Researcher: How does a binder cover a greasy patch ringed by both positive and negative charges? That is the problem on this largely helical face of a bacterial PIN domain-containing protein.

The target sequence: MRVIFDANIYISAFVIPGSLAEKVILKILRENYTLFISKEIIDEILSVLSKKFDYHKEILSRTALFLTEIAEIIHSNKKINILQDEADNKIIECAILAKANMIVSGDKELLSLREYEGIRIITLREFLEST

The starting design, an 89-residue minibinder: GEAEAAREFDRELRARIRSFKKQLEGQVEEGFSAAQLEKYYRVFAGFEYFRAVRFARKNGISEEAALRVYRRVFAENAEDFERIFEAAR

In silico complex, binder last:
């Protein structure tokens, strides 16, 4: 299964021990999934960690390295503008290029699409309950 | 086998911890607060927990075996990290 996480899953998992997001990452690592991430999504994660959580360059560098270890990096050259939030549009762009089966997200706007071009958009809990 | 893979993870983890301790020590000299360094420690420890789980799956060993290494190596280094945090206070 080819999977995309919205950026907030990574941020929550890295900042909040015991979170639902942490369990979502563990499921990917334990089971037969391929996780994809784009440079644009990595940049969003690092920006939030820097600005909101006061991460400095050294820990941001370790975070970036970790993301490249657990996910396959893709380079998006396609622009999609179907949602108000550009971060959400970047998630869809990545999913299309990765030929993803699903996007996992807690974001209501993204979830409201339910499906986009054959890509399912599901909650963290739905992902954890899937086999 | 499983023992050899566990020793490989042990070596990799110790190398990353050594590098991370050097980072934190440098940050003490730069005036980072103990609270910031403790936060970075929790993040780093979390990354290593995820790495242990991934390593076990990739190498076909039990997650318990990899996590046993994780817990032991962090326990062995706990006093060093406490000294670093105290130096920043």
């Amino acid at each position: 299964m080819r999977v995309i996480f919205d950026a907030n899953i990574y941020i929550s998992a890295f900042v909040i021990p015991g979170s639902l997001a942490e369990k979502v990452i563990l499921k990917i690592l334990r089971e037969n999934y391929t996780l994809f991430i784009s440079k644009e999504i990595i940049d969003e994660i690092l920006s939030v960690l820097s600005k909101k959580f006061d991460y400095h360059k050294e820990i941001l560098s370790r975070t970036a390295l970790f993301l490249t270890e657990i996910a396959e990096i893709i380079h998006s050259n396609k622009k999609i503008n179907i949602l108000q939030d550009e971060a959400d549009n970047k998630i869809i762009e990545c999913a299309i290029l990765a030929k993803a089966n699903m996007i996992v997200s807690g974001d209501k706007e993204l979830l409201s699409l339910r499906e986009y071009e054959g890509i399912r958009i599901i909650t963290l809990r739905e992902f954890l309950e899937s086999t | 086998g499983e023992a050899e893979a566990a020793r490989e993870f042990d070596r990799e983890l110790r190398a990353r911890i050594r590098s991370f301790k050097k980072q934190l020590e440098g940050q003490v000299e730069e005036g980072f607060s103990a609270a910031q360094l403790e936060k970075y420690y929790r993040v780093f420890a979390g990354f290593e927990y995820f790495r242990a789980v991934r390593f076990a799956r990739k190498n076909g060993i039990s997650e318990e075996a990899a996590l046993r290494v994780y817990r032991r190596v962090f326990a062995e280094n706990a006093e060093d990290f406490e000294r670093i945090f105290e130096a920043a206070r």

Modeller: Burying nonpolar surface is favorable, but polar groups that lose water need new partners. Every structure and outcome here is computed, not measured. Each trial makes swaps in the binder and is compared with the parent sequence, the best design so far.

Researcher: What does F50M do, in helix 2?

Modeller: It is predicted to bind much more tightly, and becomes the parent sequence. Phe50 lies against target Phe14, Glu22, Ile25, Leu26, Leu29 and Phe66. Met50 gives up Phe14 and Leu26, while binder Tyr40 gains a hydrogen bond to target His56. A flexible chain probably fits this patch better than a rigid ring.

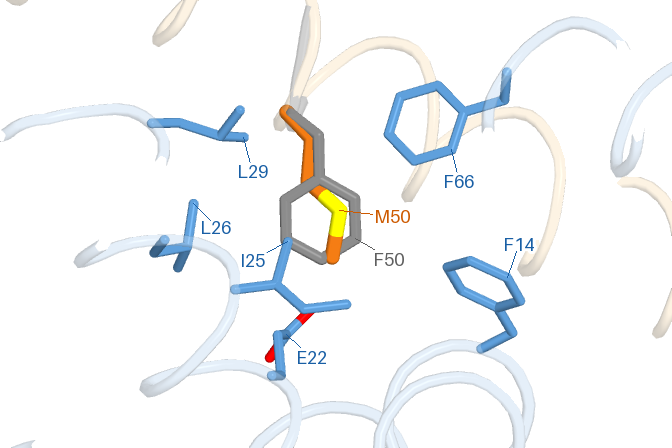
F50M, with the old side chain gray, the new one orange, and target residues including Ile25, Leu29 and Phe66 blue. Dashes in these pictures mark polar contacts in a single prediction; some don't hold up in repeat predictions, and the text doesn't count them.

Researcher: And F44L, in the same helix?

Modeller: It ranks far lower. Phe44 only grazes target Arg62, yet with leucine the binder docks differently, and Leu44 brushes target Glu22. Such slight contacts don't explain the loss.

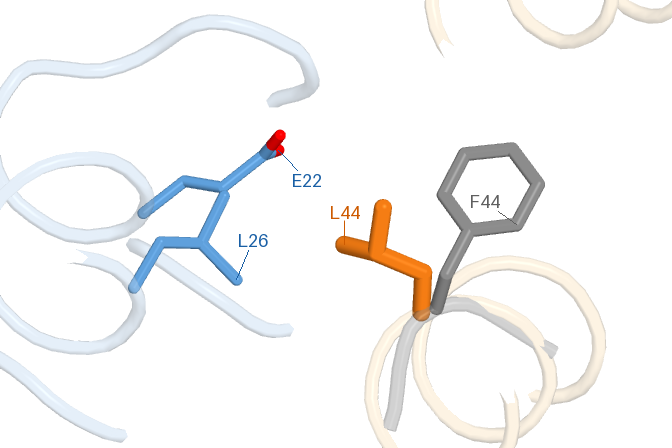
F44L near target Glu22 and Leu26, with the old binder laid onto the new pose.

Researcher: What about F32R, in the loop?

Modeller: It is predicted to destabilize the complex greatly. Arg32 rests on target His56, as Phe32 does, and adds a salt bridge to target Asp54. However, binder Tyr40 loses its new hydrogen bond and binder Phe47 leaves target Arg62, which may outweigh the gain.

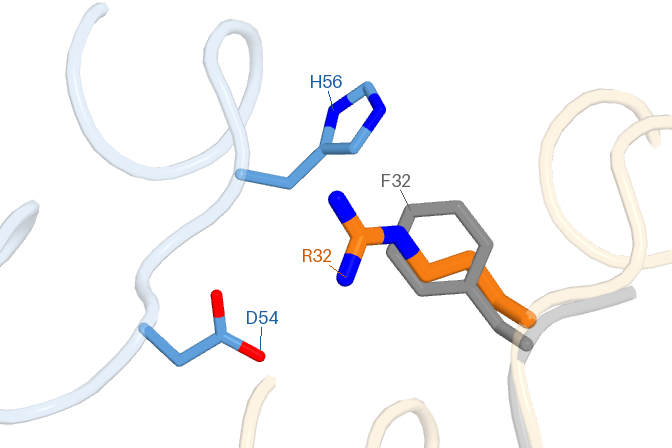
F32R beside target Asp54 and His56.

Researcher: How does R51F fare, in helix 2?

Modeller: It is a far poorer predicted binder. Both side chains lie against target Phe66, but the ring merely touches target Glu69 where arginine forms a salt bridge. Leaving that charge unpaired is the likely cost.

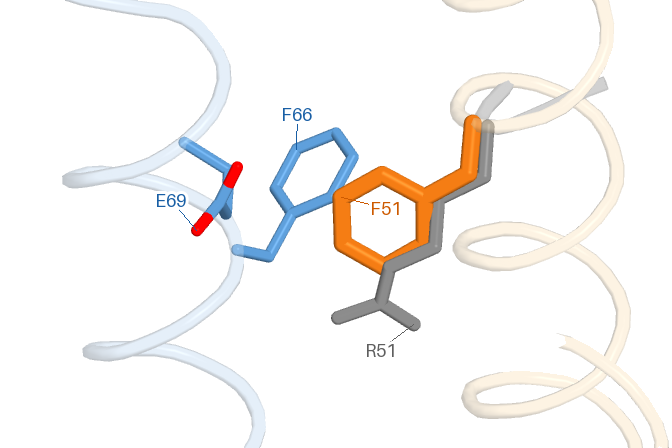
R51F with target Phe66 and Glu69.

Researcher: Suppose S19E in helix 1 comes with V53L and R54A in helix 2.

Modeller: That ranks far lower, and no reliable complex emerges. In the parent sequence, Ser19 hydrogen-bonds to target Arg62, Val53 meets target Leu26, Leu29 and Arg30, and Arg54 touches Leu29 and bonds to the backbone of target Glu69. Any of the swaps could be responsible.

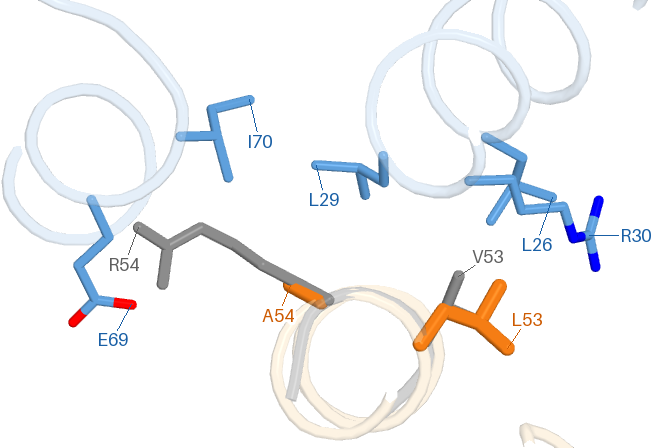
R54A and V53L near target Leu29, Arg30 and Glu69, with the variant laid onto the earlier pose.

Researcher: And S19A alone?

Modeller: It is predicted to bind more weakly. Ser19 holds target Arg62 through side-chain and backbone hydrogen bonds, whereas Ala19 hardly reaches it. The hydroxyl seems to help position that arginine.

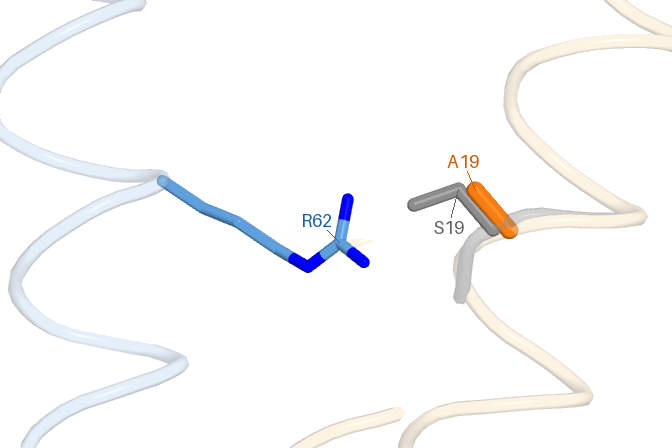
S19A beside target Arg62.

Researcher: What happens with R57K, late in helix 2?

Modeller: It ranks higher and is carried forward. Arg57 hydrogen-bonds to the backbone of target Arg30 and Glu31. Lys57 still lies along both but bonds to target Asn32 instead. The charge is unchanged, so lysine's shape may simply suit this edge better.

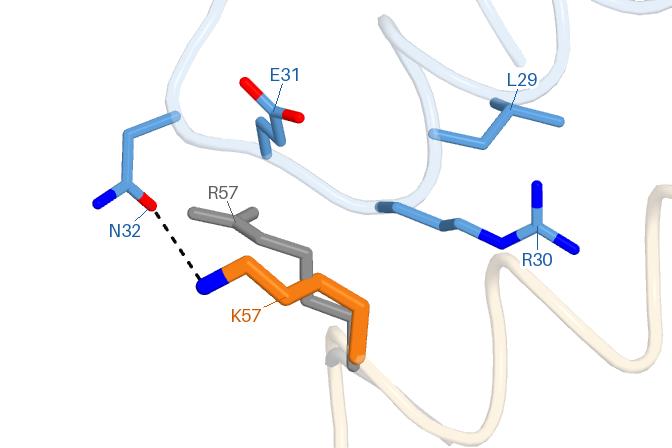
R57K with target Arg30, Glu31 and Asn32.

Researcher: Back in the loop, what about F32S?

Modeller: It is a poorer predicted binder. Phe32 covers target His56, while Ser32 makes no lasting contact. Binder Gln27 and Tyr40 settle against His56, though Tyr40 loses a hydrogen bond to it, and they apparently cannot replace the ring.

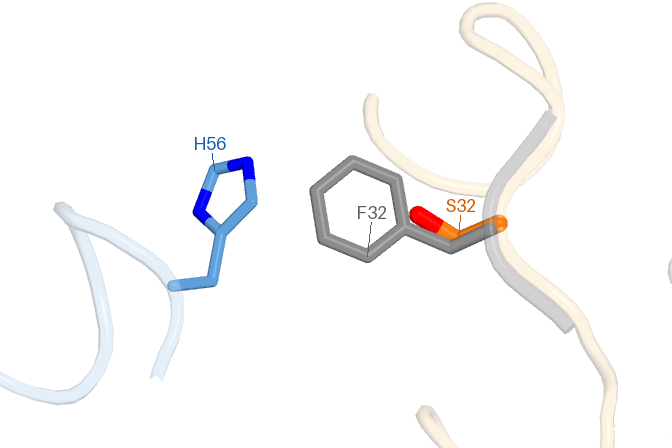
F32S next to target His56.

Researcher: And Q23R, in helix 1?

Modeller: It is predicted to bind much more weakly. Gln23 touches target Glu58 and hydrogen-bonds to target Arg62. The variant sits differently, with Arg23 just skimming target Arg30. Repulsion from Arg62, or the loss of that bond, could explain the move.

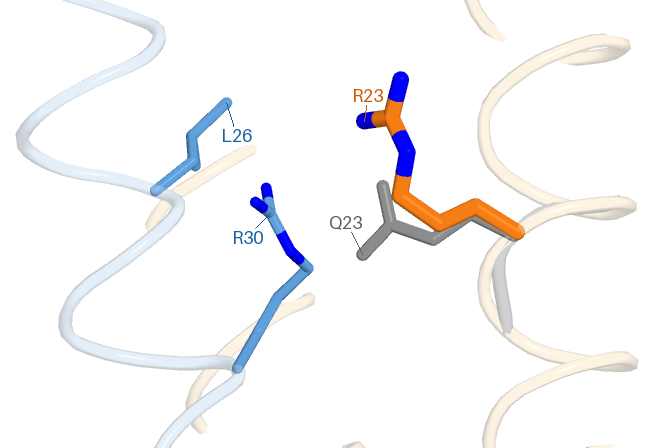
Q23R near target Leu26 and Arg30, with the old binder laid onto the new pose.

Researcher: What of Q23D, R51H and E63D, one in each helix?

Modeller: They rank far lower. The binder again shifts, losing Gln23's bond and the salt bridges from Arg51 to target Glu69 and from Glu63 to target Arg30. His51 now bonds to the backbone of target Ala13 and touches target Ile16 and Pro17, while both aspartates scarcely make contact. The individual effects can't be separated.

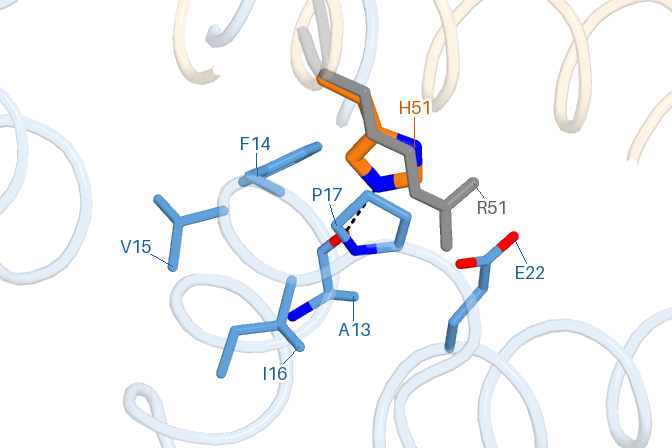
R51H near target Ala13, Ile16 and Pro17, with the old binder laid onto the new pose.

Researcher: How about M50L, V53L and K57R?

Modeller: This is a much poorer predicted binder, with no trustworthy placement on the target. It alters Met50's nonpolar contacts and Val53's fit against target Leu26 and Arg30, and undoes the lysine swap. V53L also appears in the earlier trial without a reliable complex, so crowding there is plausible but unproven.

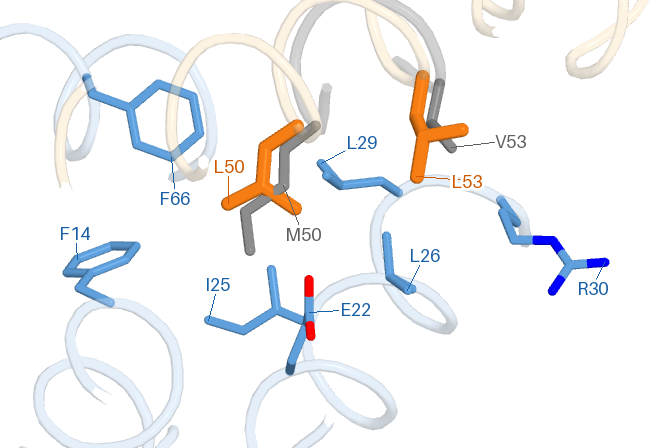
M50L and V53L with target Leu26, Leu29, Arg30 and Phe66.

Researcher: And Y40D, V43Y and F47L, along helix 2?

Modeller: Together they are predicted to stabilize the complex, and all enter the parent sequence. Tyr43 keeps valine's contacts with target Tyr55 and Ile59, reaches target Phe14 and Leu49, and hydrogen-bonds to target Thr63. Asp40 retains only Ile59, giving up tyrosine's bonds to target Asp54 and His56. Leu47 stays on target Phe14, Arg62 and Phe66 but leaves Thr63. Moving bulk to position 43 may fill the site better, though no swap earns the credit alone.

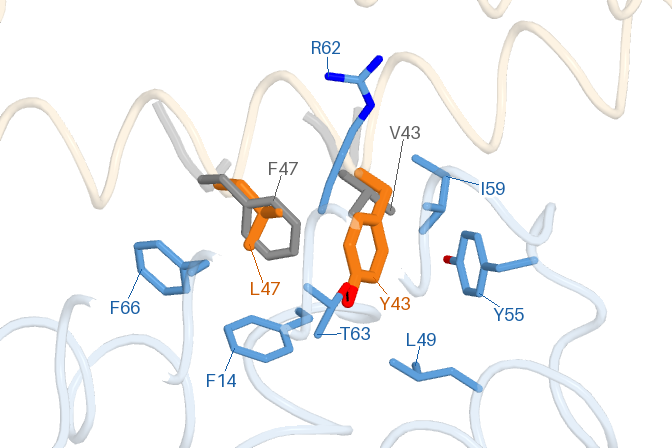
V43Y and F47L with target Phe14, Leu49, Tyr55, Thr63 and Phe66.

Researcher: What do R16D, L47I and M50V do?

Modeller: They rank lower. Binder position 16, in helix 1, only brushes target Arg62 either way. Ile47 loses Arg62, and Val50 trades target Ala13, Phe14, Ile25 and Leu29 for Leu26, keeping Phe66. Binder Lys57 also loses its bond to target Asn32. Side chains that branch near the backbone may lack the reach.

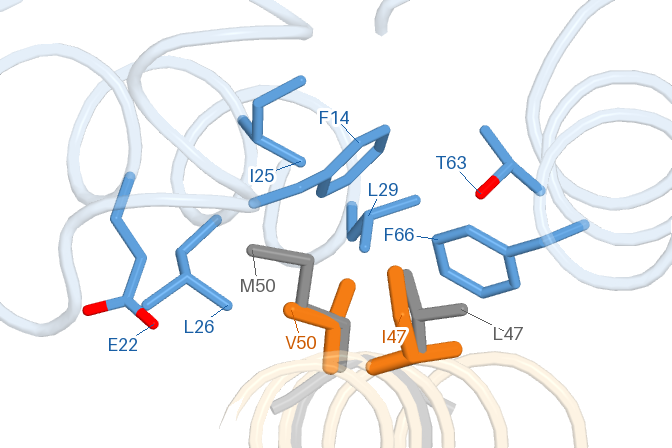
M50V and L47I with target Phe14, Ile25, Leu26 and Phe66.

Researcher: And R16V, L47F and R51L?

Modeller: That variant is predicted to bind more weakly. Val16 stays peripheral, Phe47 exchanges target Arg62 for Thr63, and Leu51 keeps target Phe66 without the salt bridge to Glu69. This echoes R51F, although binder Tyr43 also loses target Leu49, and no cause is isolated.

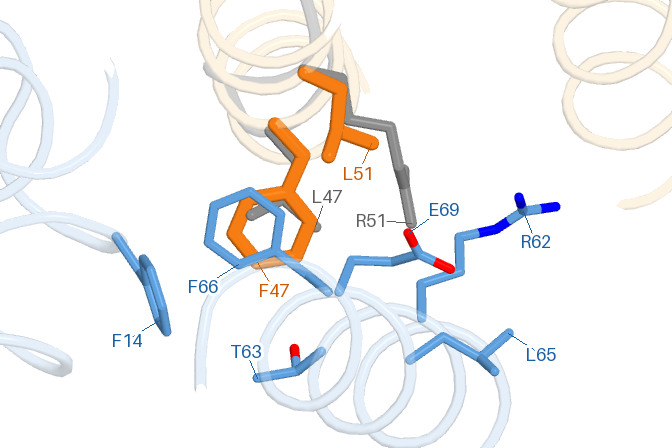
L47F and R51L with target Arg62, Thr63, Phe66 and Glu69.

Researcher: What about K39I, D40R and Y43L, early in helix 2?

Modeller: They are predicted to destabilize the complex severely. Ile39 stays on target Tyr55 but loses lysine's hydrogen bond to the backbone of target Phe53. Arg40 only skims target Ile59, where aspartate rests, and Leu43 loses target Leu49 and Thr63.

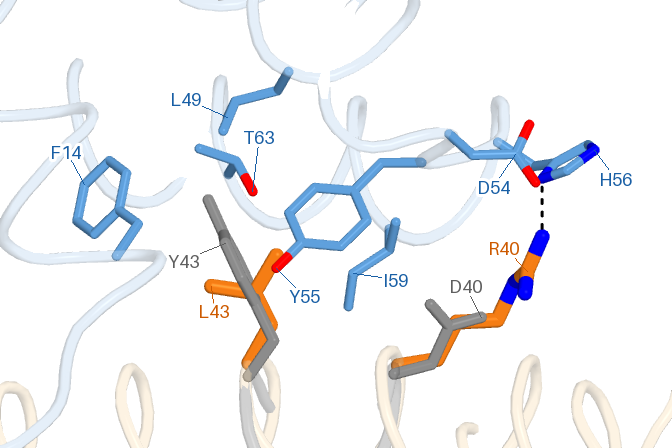
Y43L and D40R with target Leu49, Asp54, Tyr55 and Ile59.

Researcher: And Y43L by itself?

Modeller: It ranks about the same, so Tyr43 stays. Leucine keeps target Phe14, Tyr55 and Ile59, suggesting that tyrosine's bond to Thr63 and contact with Leu49 are dispensable. The previous trial's loss therefore probably involves K39I, D40R or both.

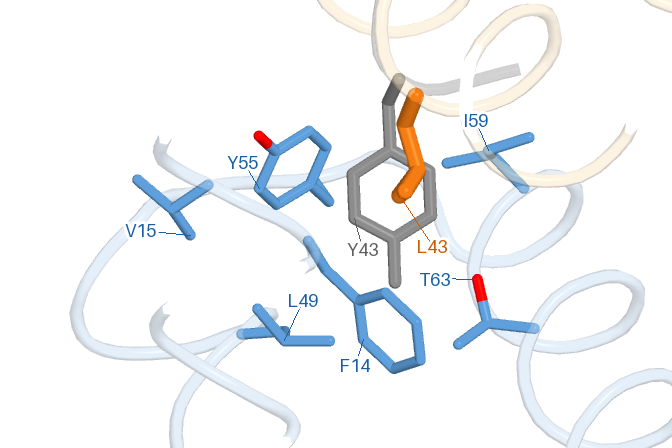
Y43L with target Phe14, Leu49, Tyr55, Ile59 and Thr63.

Researcher: How do Q27E, D40N and Y49K fare?

Modeller: Predicted binding is essentially unchanged, and the parent sequence stands. In helix 1, Glu27 gives up glutamine's contact with target His56. Asn40 rests on target Ile59 as aspartate does, and Lys49 loses tyrosine's contact with target Leu26. These positions look tolerant, unless opposing effects cancel.

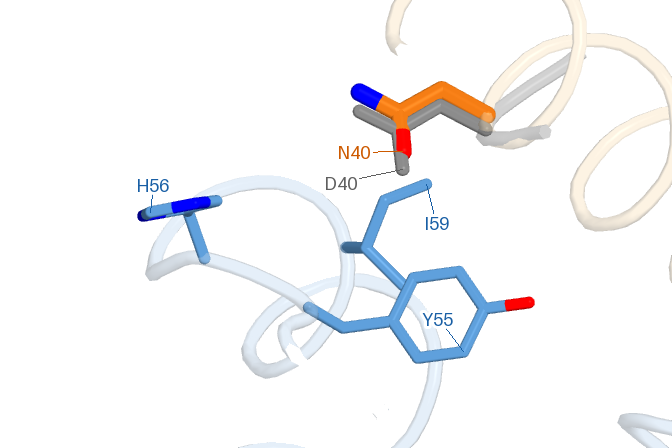
D40N with target Tyr55, His56 and Ile59.

Researcher: And F20Q, Q36K and L47T?

Modeller: They make a poorer predicted binder. Gln20, in helix 1, hydrogen-bonds to target Arg62 where phenylalanine lies against it, and Lys36 preserves the bond to the backbone of target Asp54. Thr47 keeps target Phe14 but loses Arg62 and Phe66, and binder Phe32 slips off target His56. Threonine may be too small and polar here, though the other swaps could contribute.

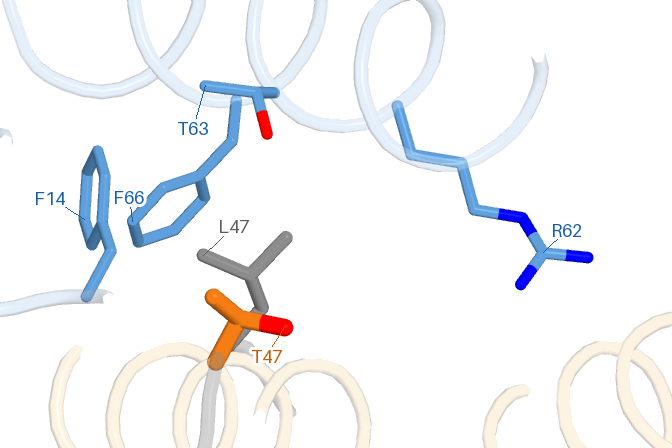
L47T with target Phe14, Arg62, Thr63 and Phe66.

Researcher: Which design comes out best overall?

Modeller: The one carrying Y40D, V43Y, F47L, M50 in place of Phe50, and R57K. It is predicted to bind far more tightly than the start, with a confidently modelled interface.

Its sequence: GEAEAAREFDRELRARIRSFKKQLEGQVEEGFSAAQLEKDYRYFAGLEYMRAVRFAKKNGISEEAALRVYRRVFAENAEDFERIFEAAR

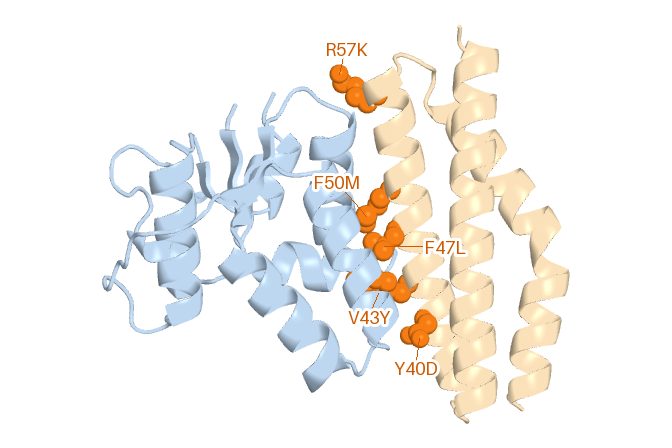
The final complex, with the target pale blue, the binder pale orange and the side chains changed from the start as orange spheres.

Researcher: So what does this target want from a binder?

Modeller: The predictions favor a well-fitted nonpolar stripe on helix 2: tyrosine or leucine at 43, leucine at 47 and flexible methionine at 50, covering target Phe14, Ile25, Leu29, Ile59 and Phe66. Around it, they favor Ser19 and Gln23 as neutral hydrogen-bond partners for target Arg62, Arg51 paired with target Glu69, Lys57 reaching target Asn32, and Phe32 over target His56.

They disfavor arginine at binder positions 23 or 32, a nonpolar residue at 51, and leucine in place of Phe44. With less certainty, because those swaps come in groups, they also argue against isoleucine or threonine at 47, valine at 50, leucine at 53, and combining isoleucine at 39 with arginine at 40.